# A nanobody against a Sulfolobaceae TusA family sulfurtransferase

The starting design is a 123-residue nanobody lying across loops and strands of a TusA family sulfurtransferase from Sulfolobaceae. All structures and outcomes here are computed, and none has been checked by experiment.

Target sequence: MSSEPLKTREPDDTLDVIGESCPVPEMMAGKKLRKMKAGQVLEVLTDHQPAVDVTLPSLCKNLGYPYAVFKDGDVYKFRILKVG

Starting design: DVQLVESGGGLVQPGGSLRLSCAASGFTSSNSIMGWFRQAPGKEREFIGAIVVRGNVPFYAISEKGRFTISRDNSKNTLYLQMNSLRPEDTAVYYCAKADNVGNIDIDSFEYWGQGTLVTVSS

The predicted pose of the binder on its target:
């Protein structure tokens, strides 16, 4: 059992952008989120550090969507909760 | 400034139900997240679920399996946890917590914590 909010929540959709660089991760995450419903979680799989540190967080903050980041091997799992 | 007060804990038999309340004093912006955690004896504090005030959107730890429901009454600035089909392993101190900003959510993002309310599930 984890104390971390989004860690054990299974994502409703997954976006695989491993190997892609900005702006692809955040652009495609935005497109996926627009088609999703409030309460759903998108998991973005990326190995691009600027996407994890800067552009995905900026997208989420601009949208008002909570997020969490987990690393699995060489890949980051960036989970975004759609609020509205 | 901001205070969270949990209530509604007590002794309940297995299979029973209990509704916990968390009254928040002070202003709660739409960018806030309010959540429930619990800590059983000898265990680490664990996340149950939370609600994003904007849009009134709940989300839960996967382990809850639909027995618990989180809701919030905006007019009373009160968060609720409805617990059904209670089991002895649900015995814990239940904590209400609040994070002021929507963003990276981890346990450290929850800046305000209540004192907790004890729930005991025993026959």
């Amino acid at each position: 059992m984890s104390s971390e909010p989004l860690k054990t929540r299974e994502p409703d959709d997954t976006l695989d952008v491993i190997g892609e660089s900005c702006p692809v991760p955040e652009m495609m995450a935005g497109k996926k989120l627009r088609k999703m419903k409030a309460g759903q979680v998108l998991e973005v799989l990326t190995d691009h550090q600027p996407a994890v540190d800067v552009t995905l967080p900026s997208l989420c903050k601009n949208l008002g969507y909570p997020y969490a980041v987990f690393k699995d091997g060489d890949v980051y799992k960036f989970r975004i909760l759609k609020v509205g | 400034d901001v205070q969270l007060v949990e209530s509604g804990g007590g002794l309940v038999q297995p299979g029973g139900s209990l509704r916990l309340s968390c009254a928040a004093s002070g202003f709660t912006s739409s960018n806030s997240i309010m959540g429930w955690f619990r800590q059983a004896p000898g265990k680490e504090r664990e996340f149950i679920g939370a609600i994003v005030v904007r849009g009134n959107v709940p989300f839960y730890a996967i382990s809850e399996k639909g027995r618990f429901t989180i809701s919030r009454d905006n007019s009373k600035n009160t968060l609720y946890l409805q617990m059904n089909s209670l089991r002895p392993e649900d015995t814990a101190v239940y904590y209400c917590a609040k994070a002021d900003n929507v963003g990276n959510i981890d346990i450290d993002s929850f800046e305000y914590w209540g004192q907790g309310t004890l729930v005991t599930v025993s026959s």

The binder's CDR3 loop pairs its backbone with target Tyr67, CDR2 covers target Leu81 and Val83, and the framework meets the target's N-terminal tail. Numbering is sequential along each chain, and residues belong to the binder unless marked as the target's.

## The CDR loops and the target's tail

Variant 1 changes isoleucine 33 to valine, valine 52 to alanine and glycine 103 to serine. The original residues meet target Pro66, Val83 and Tyr67, respectively. Does this weaken or strengthen the predicted grip?

Result: It weakens it. No reliable pose emerges, and although trimming two hydrophobic side chains may cost packing, no single mutation can be blamed.

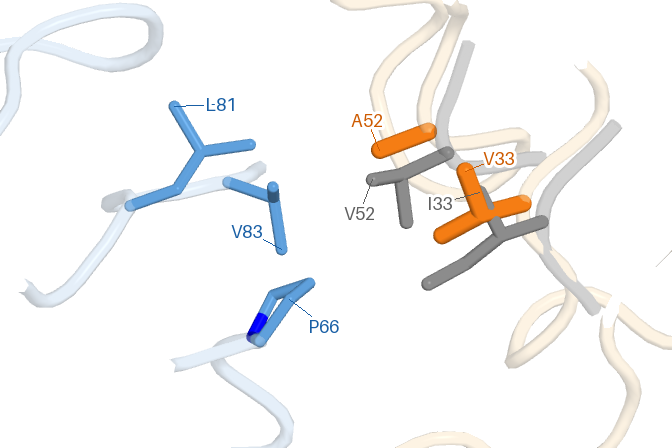
Valine 52 to alanine and isoleucine 33 to valine near target Pro66, Leu81 and Val83, with old side chains gray, new ones orange and target residues blue. The close-ups each come from a single predicted structure, whose polar contacts are dashed; a bond that most other predictions lack is treated as absent in the text.

Variant 2 changes isoleucine 107 to glutamine, where the backbone hydrogen-bonds to target Glu4. Is stronger binding predicted?

Result: No, it matches the starting design, which stays. Gln107 bonds to target Ser3 instead, perhaps an even trade.

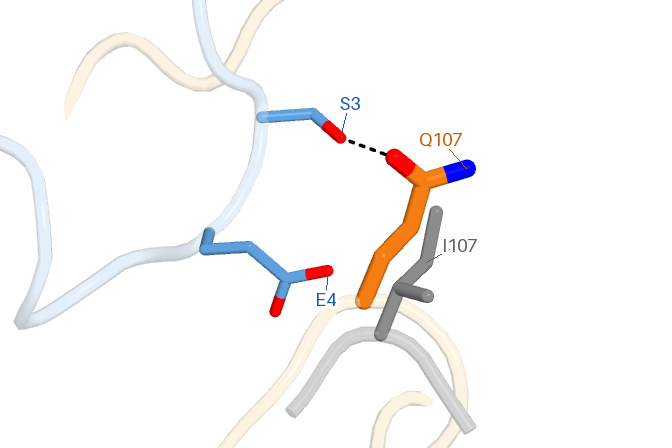
Isoleucine 107 to glutamine beside target Ser3 and Glu4.

Variant 3 changes valine 102 to threonine, against target Gly64 and Pro66. Would it be expected to outcompete the starting design?

Result: Plausibly not; they look evenly matched, and valine stays. The similarly sized Thr102 only grazes target Tyr65, suggesting that the original packing can loosen at little cost.

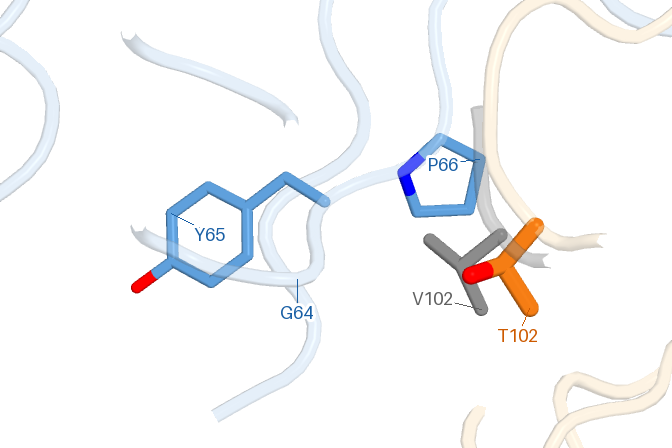
Valine 102 to threonine near target Gly64, Tyr65 and Pro66.

Variant 4 changes isoleucine 105 to tyrosine. Ile105 nestles among target Pro5, Leu6 and Pro66 and pairs backbones with target Tyr67. True or false: predicted binding changes very little.

Result: False; it deteriorates sharply. No convincing pose remains, probably because the ring is too large for this niche.

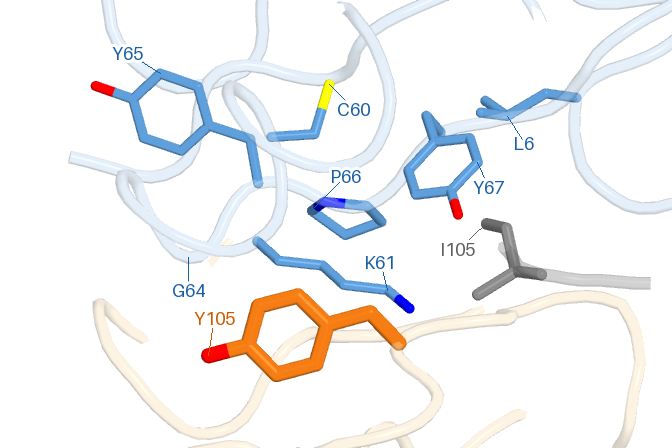
Isoleucine 105 to tyrosine, overlaid on the earlier pose, near target Leu6, Pro66 and Tyr67.

Variant 5 changes asparagine 31 to tyrosine, asparagine 104 to aspartate and aspartate 108 to glutamate. Only Asn104 has a steady contact, with target Tyr67. Does the modelled grip tighten or loosen?

Result: It loosens. The pose becomes uncertain; new charge beside target Tyr67 is one possible cause.

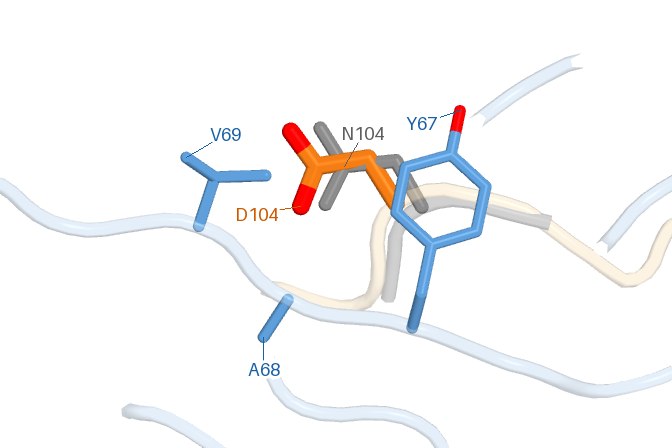
Asparagine 104 to aspartate near target Tyr67, Ala68 and Val69.

Variant 6 changes valine 52 to leucine, phenylalanine 59 to glutamate and aspartate 106 to tyrosine. Val52 touches target Val83, Phe59 rests on target Pro5, Leu6 and Leu81, and Asp106 lies near target Glu4. Is stronger binding expected?

Result: No, predicted binding weakens greatly. Without a dependable pose, contacts cannot separate the three effects.

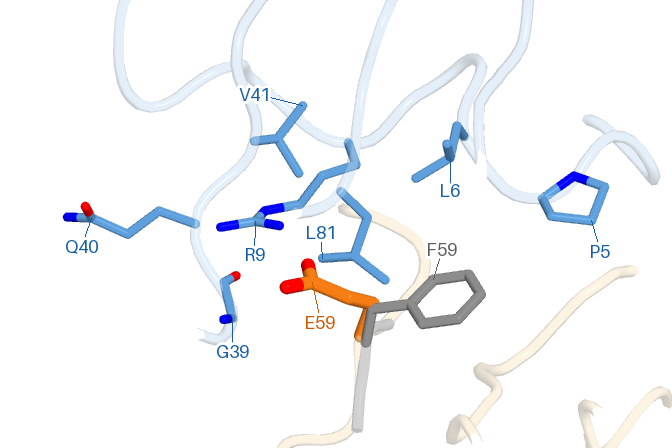
Phenylalanine 59 to glutamate, overlaid on the earlier pose, near target Pro5, Leu6 and Leu81.

Variant 7 changes only phenylalanine 59 to glutamate, on that same patch. Would it outcompete the starting design in the model?

Result: No, plausibly it would lose badly. This mutation alone unsettles the pose, probably because a carboxylate is costly to bury and cannot replace a ring against hydrophobic side chains.

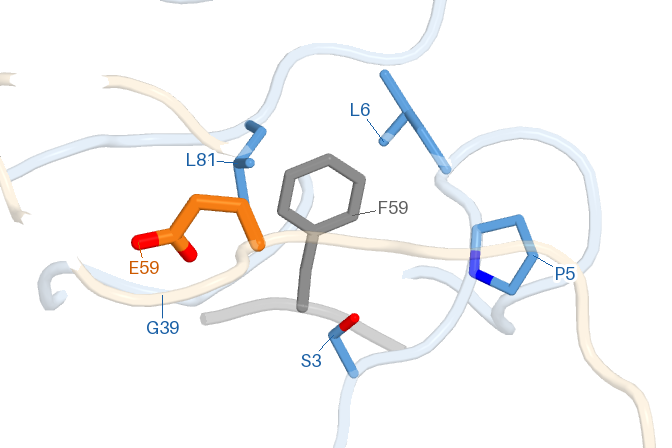
Phenylalanine 59 to glutamate near target Pro5, Leu6 and Leu81.

Variant 8 changes aspartate 106 to threonine, close to the likewise negative target Glu4. True or false: computed binding barely changes.

Result: False; it improves greatly, making this the best design so far. Thr106 merely brushes target Glu4 and Pro5, so the gain probably comes from relieving charge repulsion.

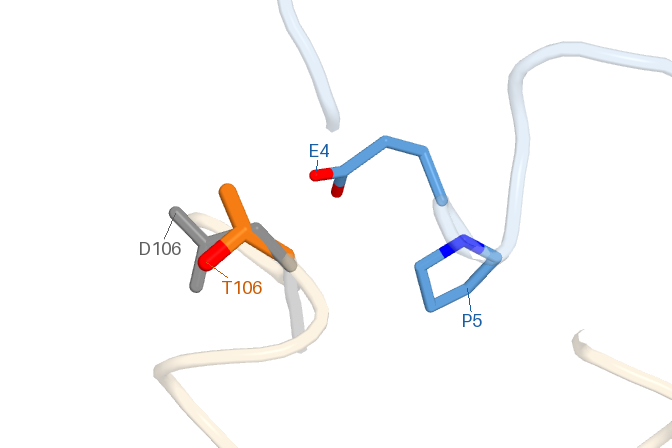
Aspartate 106 to threonine beside target Glu4 and Pro5.

## Around target Pro66

With Thr106 carried forward, variant 9 changes valine 102 to alanine, asparagine 104 to aspartate and threonine 106 to glycine. Val102 now covers target Gly64, Tyr65 and Pro66, Asn104 meets target Tyr67, and Thr106 skims the tail. Is the predicted grip weaker or stronger?

Result: Much weaker. Ala102 reaches only target Pro66, while Asp104 and Gly106 keep their predecessors' contacts. Glu46, Phe47 and Phe59 lose contacts with the tail, suggesting that the combination loosens the wider interface.

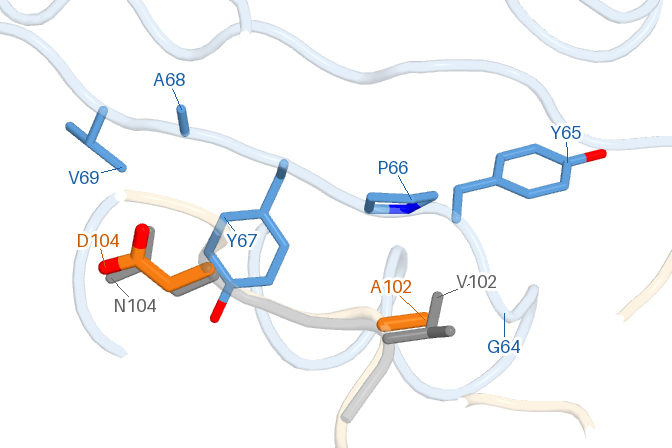
Valine 102 to alanine and asparagine 104 to aspartate along target Gly64 through Val69.

Variant 10 changes serine 32 to alanine, isoleucine 33 to valine and valine 102 to alanine. Ser32 has no steady partner, while Ile33 and Val102 both touch target Pro66. Does stronger predicted binding result?

Result: No, it weakens greatly. None of the new residues holds a contact, and Phe47 loses its backbone bond to target Ser2. The shorter side chains probably leave the proline uncovered.

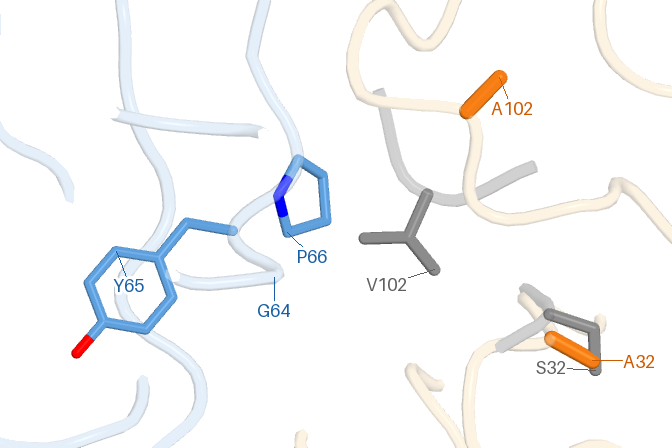
Valine 102 to alanine and serine 32 to alanine with target Gly64, Tyr65 and Pro66.

## CDR2 and target Val83

Variant 11 changes valine 57 to leucine, against target Val83. Would it be expected to outcompete the best design so far?

Result: No, plausibly it would lose. Leu57 reaches target Gly39, Leu81 and Val83, and Arg54 gains packing against target Gly64, but Phe59 leaves target Pro5. The added contacts do not explain the decline.

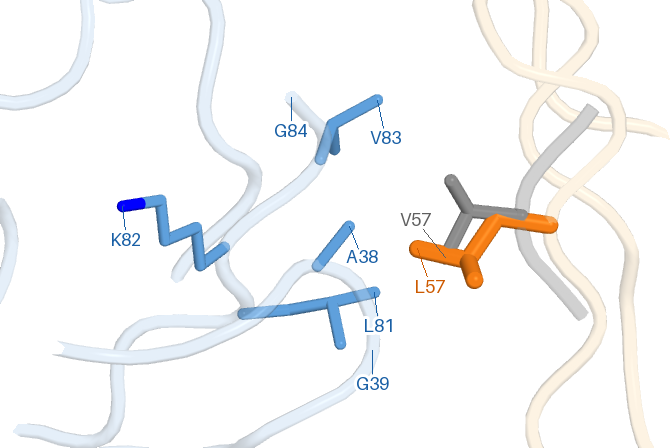
Valine 57 to leucine near target Gly39, Leu81 and Val83.

Variant 12 changes arginine 54 to methionine, phenylalanine 59 to threonine and glycine 103 to valine. Arg54 bonds to the backbone of target Leu63 and Gly64, Phe59 covers its hydrophobic patch, and Gly103 pairs with target Tyr67. True or false: modelled binding hardly moves.

Result: False; it deteriorates severely. The binder has no trustworthy placement. Losing the Phe59 ring is a likely contributor, though it is not isolated here.

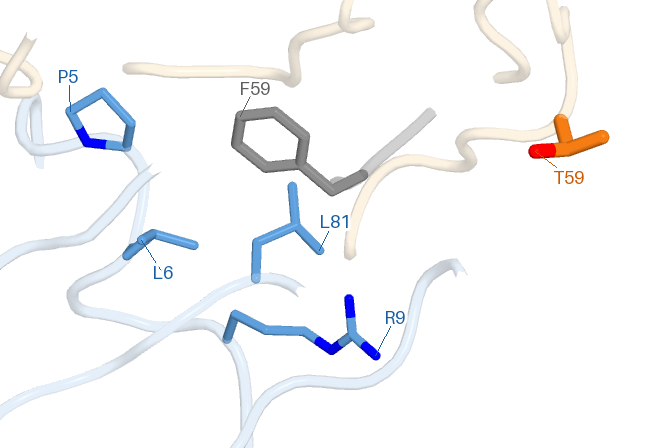
Phenylalanine 59 to threonine, overlaid on the earlier pose, near target Pro5, Leu6 and Leu81.

Variant 13 changes glycine 55 to alanine, valine 57 to leucine and asparagine 101 to arginine. Only Val57 has a steady partner, target Val83. Does the predicted grip weaken or strengthen?

Result: It strengthens, and all three mutations are carried forward. Leu57 meets target Gly39 and Val83, Ala55 grazes target Val83, and Arg101 makes no lasting contact. Arg54 loses its bonds to the target backbone, and Phe59 leaves target Pro5. Since leucine alone hurt, its companions apparently matter, perhaps through a stiffer CDR2 or altered charge.

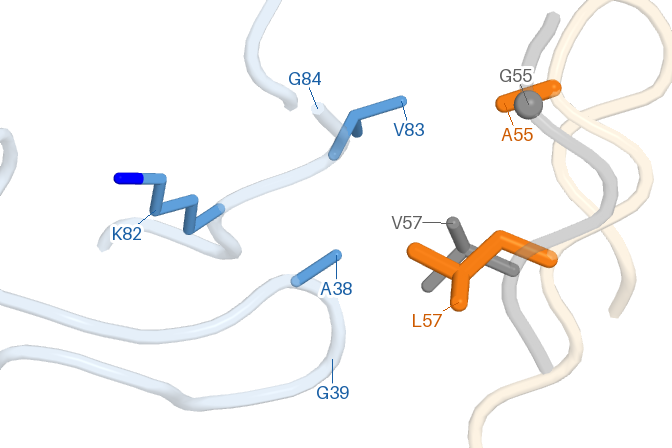
Valine 57 to leucine and glycine 55 to alanine near target Gly39 and Val83.

Variant 14 changes leucine 57 to asparagine, asparagine 104 to aspartate and glutamate 111 to alanine. Leu57 touches target Gly39 and Val83, Asn104 touches target Tyr67, and Glu111 has no regular partner. Is stronger binding predicted?

Result: No, it weakens sharply. No clear pose survives. A polar group against target Val83 could be responsible, as could Asp104.

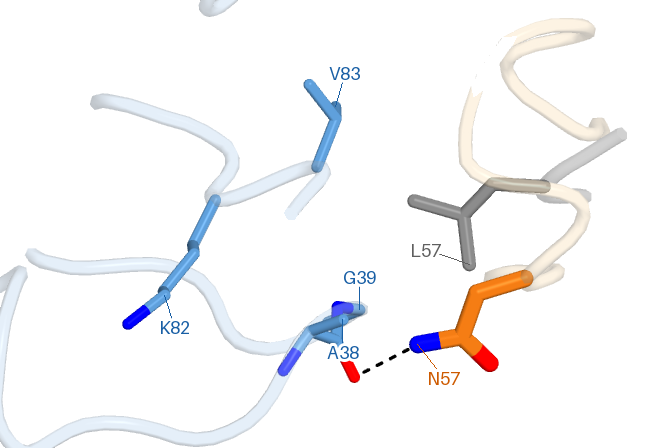
Leucine 57 to asparagine near target Gly39 and Val83.

## The surfaces around target Tyr67 and Gly39

Variant 15 changes valine 102 to tryptophan, against target Tyr65 and Pro66. Would it outcompete the best design so far in the model?

Result: No, plausibly it would lose. Trp102 keeps those contacts and adds target Gly64, so contacts alone give no explanation; the bulky ring may fit awkwardly.

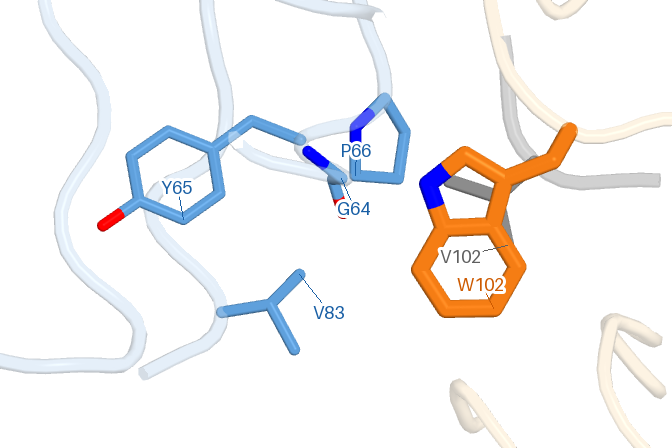
Valine 102 to tryptophan near target Gly64, Tyr65 and Pro66.

Variant 16 changes glycine 103 to glutamate, where the backbone pairs with target Tyr67. True or false: predicted binding changes very little.

Result: False; it deteriorates greatly. The pairing persists, but Ala61 loses its bonds to target Thr8 and Arg9, and Ile107 leaves target Ser3, while Ile62 gains a backbone bond to target Thr8. The new charge may shift how the binder sits.

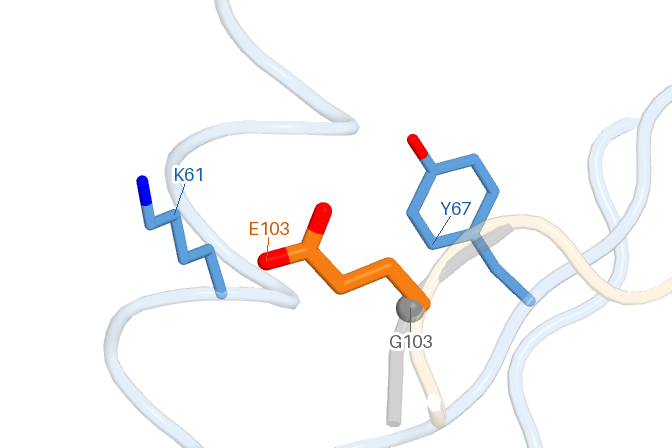
Glycine 103 to glutamate near target Lys61 and Tyr67.

Variant 17 changes asparagine 104 to methionine, against target Tyr67. Does the computed grip tighten or loosen?

Result: Neither; it is essentially unchanged, and asparagine stays. Met104 also reaches target Val69, perhaps offset by Phe47 leaving target Ser3.

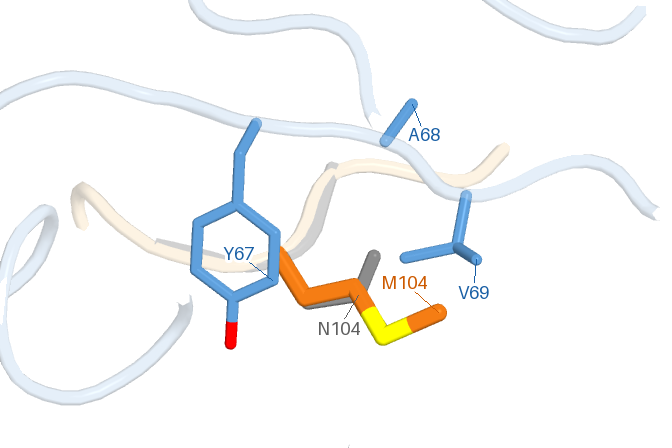
Asparagine 104 to methionine near target Tyr67 and Val69.

Variant 18 changes glycine 103 to isoleucine, at the backbone pairing with target Tyr67. Is stronger binding expected?

Result: No, predicted binding matches the best design so far, and glycine stays. Ile103 keeps the pairing and lies against target Cys60, Lys61, Gly64 and Tyr67, while Val102 leaves target Pro66. There is apparently room here, so glutamate's problem is more likely charge than size.

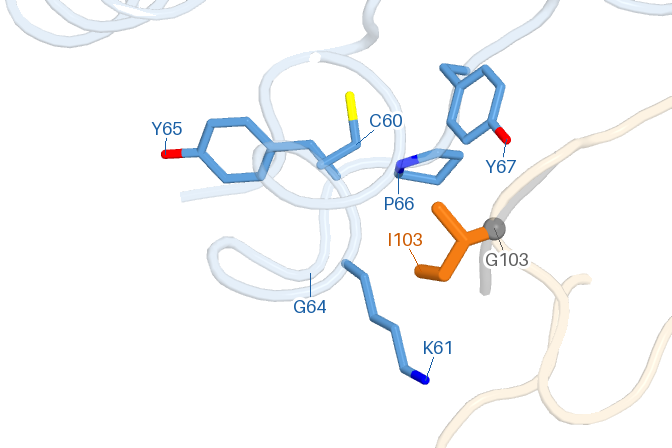
Glycine 103 to isoleucine near target Cys60, Lys61, Gly64 and Tyr67.

Variant 19 returns leucine 57 to valine, against target Gly39 and Val83. Would it be expected to outcompete the best design so far?

Result: No, plausibly it would lose. Val57 touches target Ala38 and Val83, and Ala55 settles against target Val83. Leucine is favored alongside Ala55 and Arg101 but disfavored without them, so the preferred size appears to depend on context.

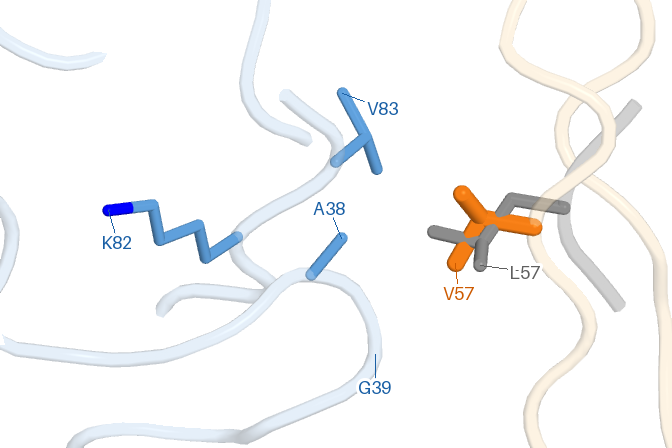
Leucine 57 to valine near target Ala38, Gly39 and Val83.

## The whole interface

The best design overall is variant 13, predicted to bind far better than the start. It carries glycine 55 to alanine, valine 57 to leucine, asparagine 101 to arginine and aspartate 106 to threonine.

Final design: DVQLVESGGGLVQPGGSLRLSCAASGFTSSNSIMGWFRQAPGKEREFIGAIVVRANLPFYAISEKGRFTISRDNSKNTLYLQMNSLRPEDTAVYYCAKADRVGNITIDSFEYWGQGTLVTVSS

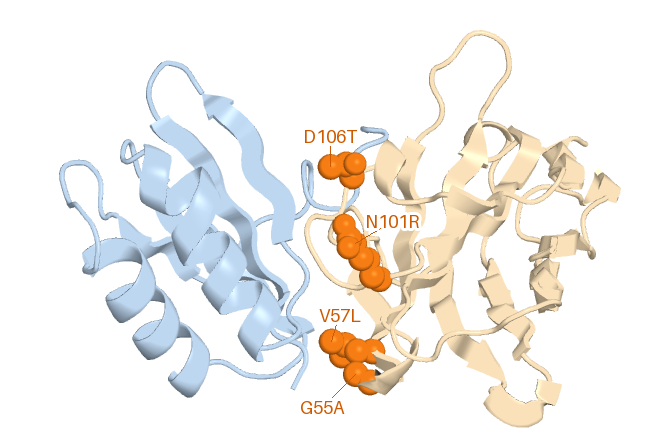
The final complex, with the target pale blue, the binder pale orange and mutated side chains as orange spheres.

The predictions favor a binder that pairs the backbone of positions 103 and 105 with target Tyr67 and holds the target's tail through Phe47, Ala61 and Ile107. They favor hydrophobic side chains of fitting size: Phe59 against target Leu6 and Leu81, Ile105 against target Pro5 and Leu6, Ile33 and Val102 around target Pro66, and Val52 and Leu57 at target Val83, with Ala55 and Arg101 accompanying the leucine. Near target Glu4, they prefer neutral threonine at 106. Thr102, Ile103, Met104 and Gln107 are each tolerated without gain.

They disfavor negative charge at 59, 103 and 106, large rings at 102 and 105, and combinations that shrink the side chains around target Pro66. Aspartate at 104 is also suspect, though it is never tested alone.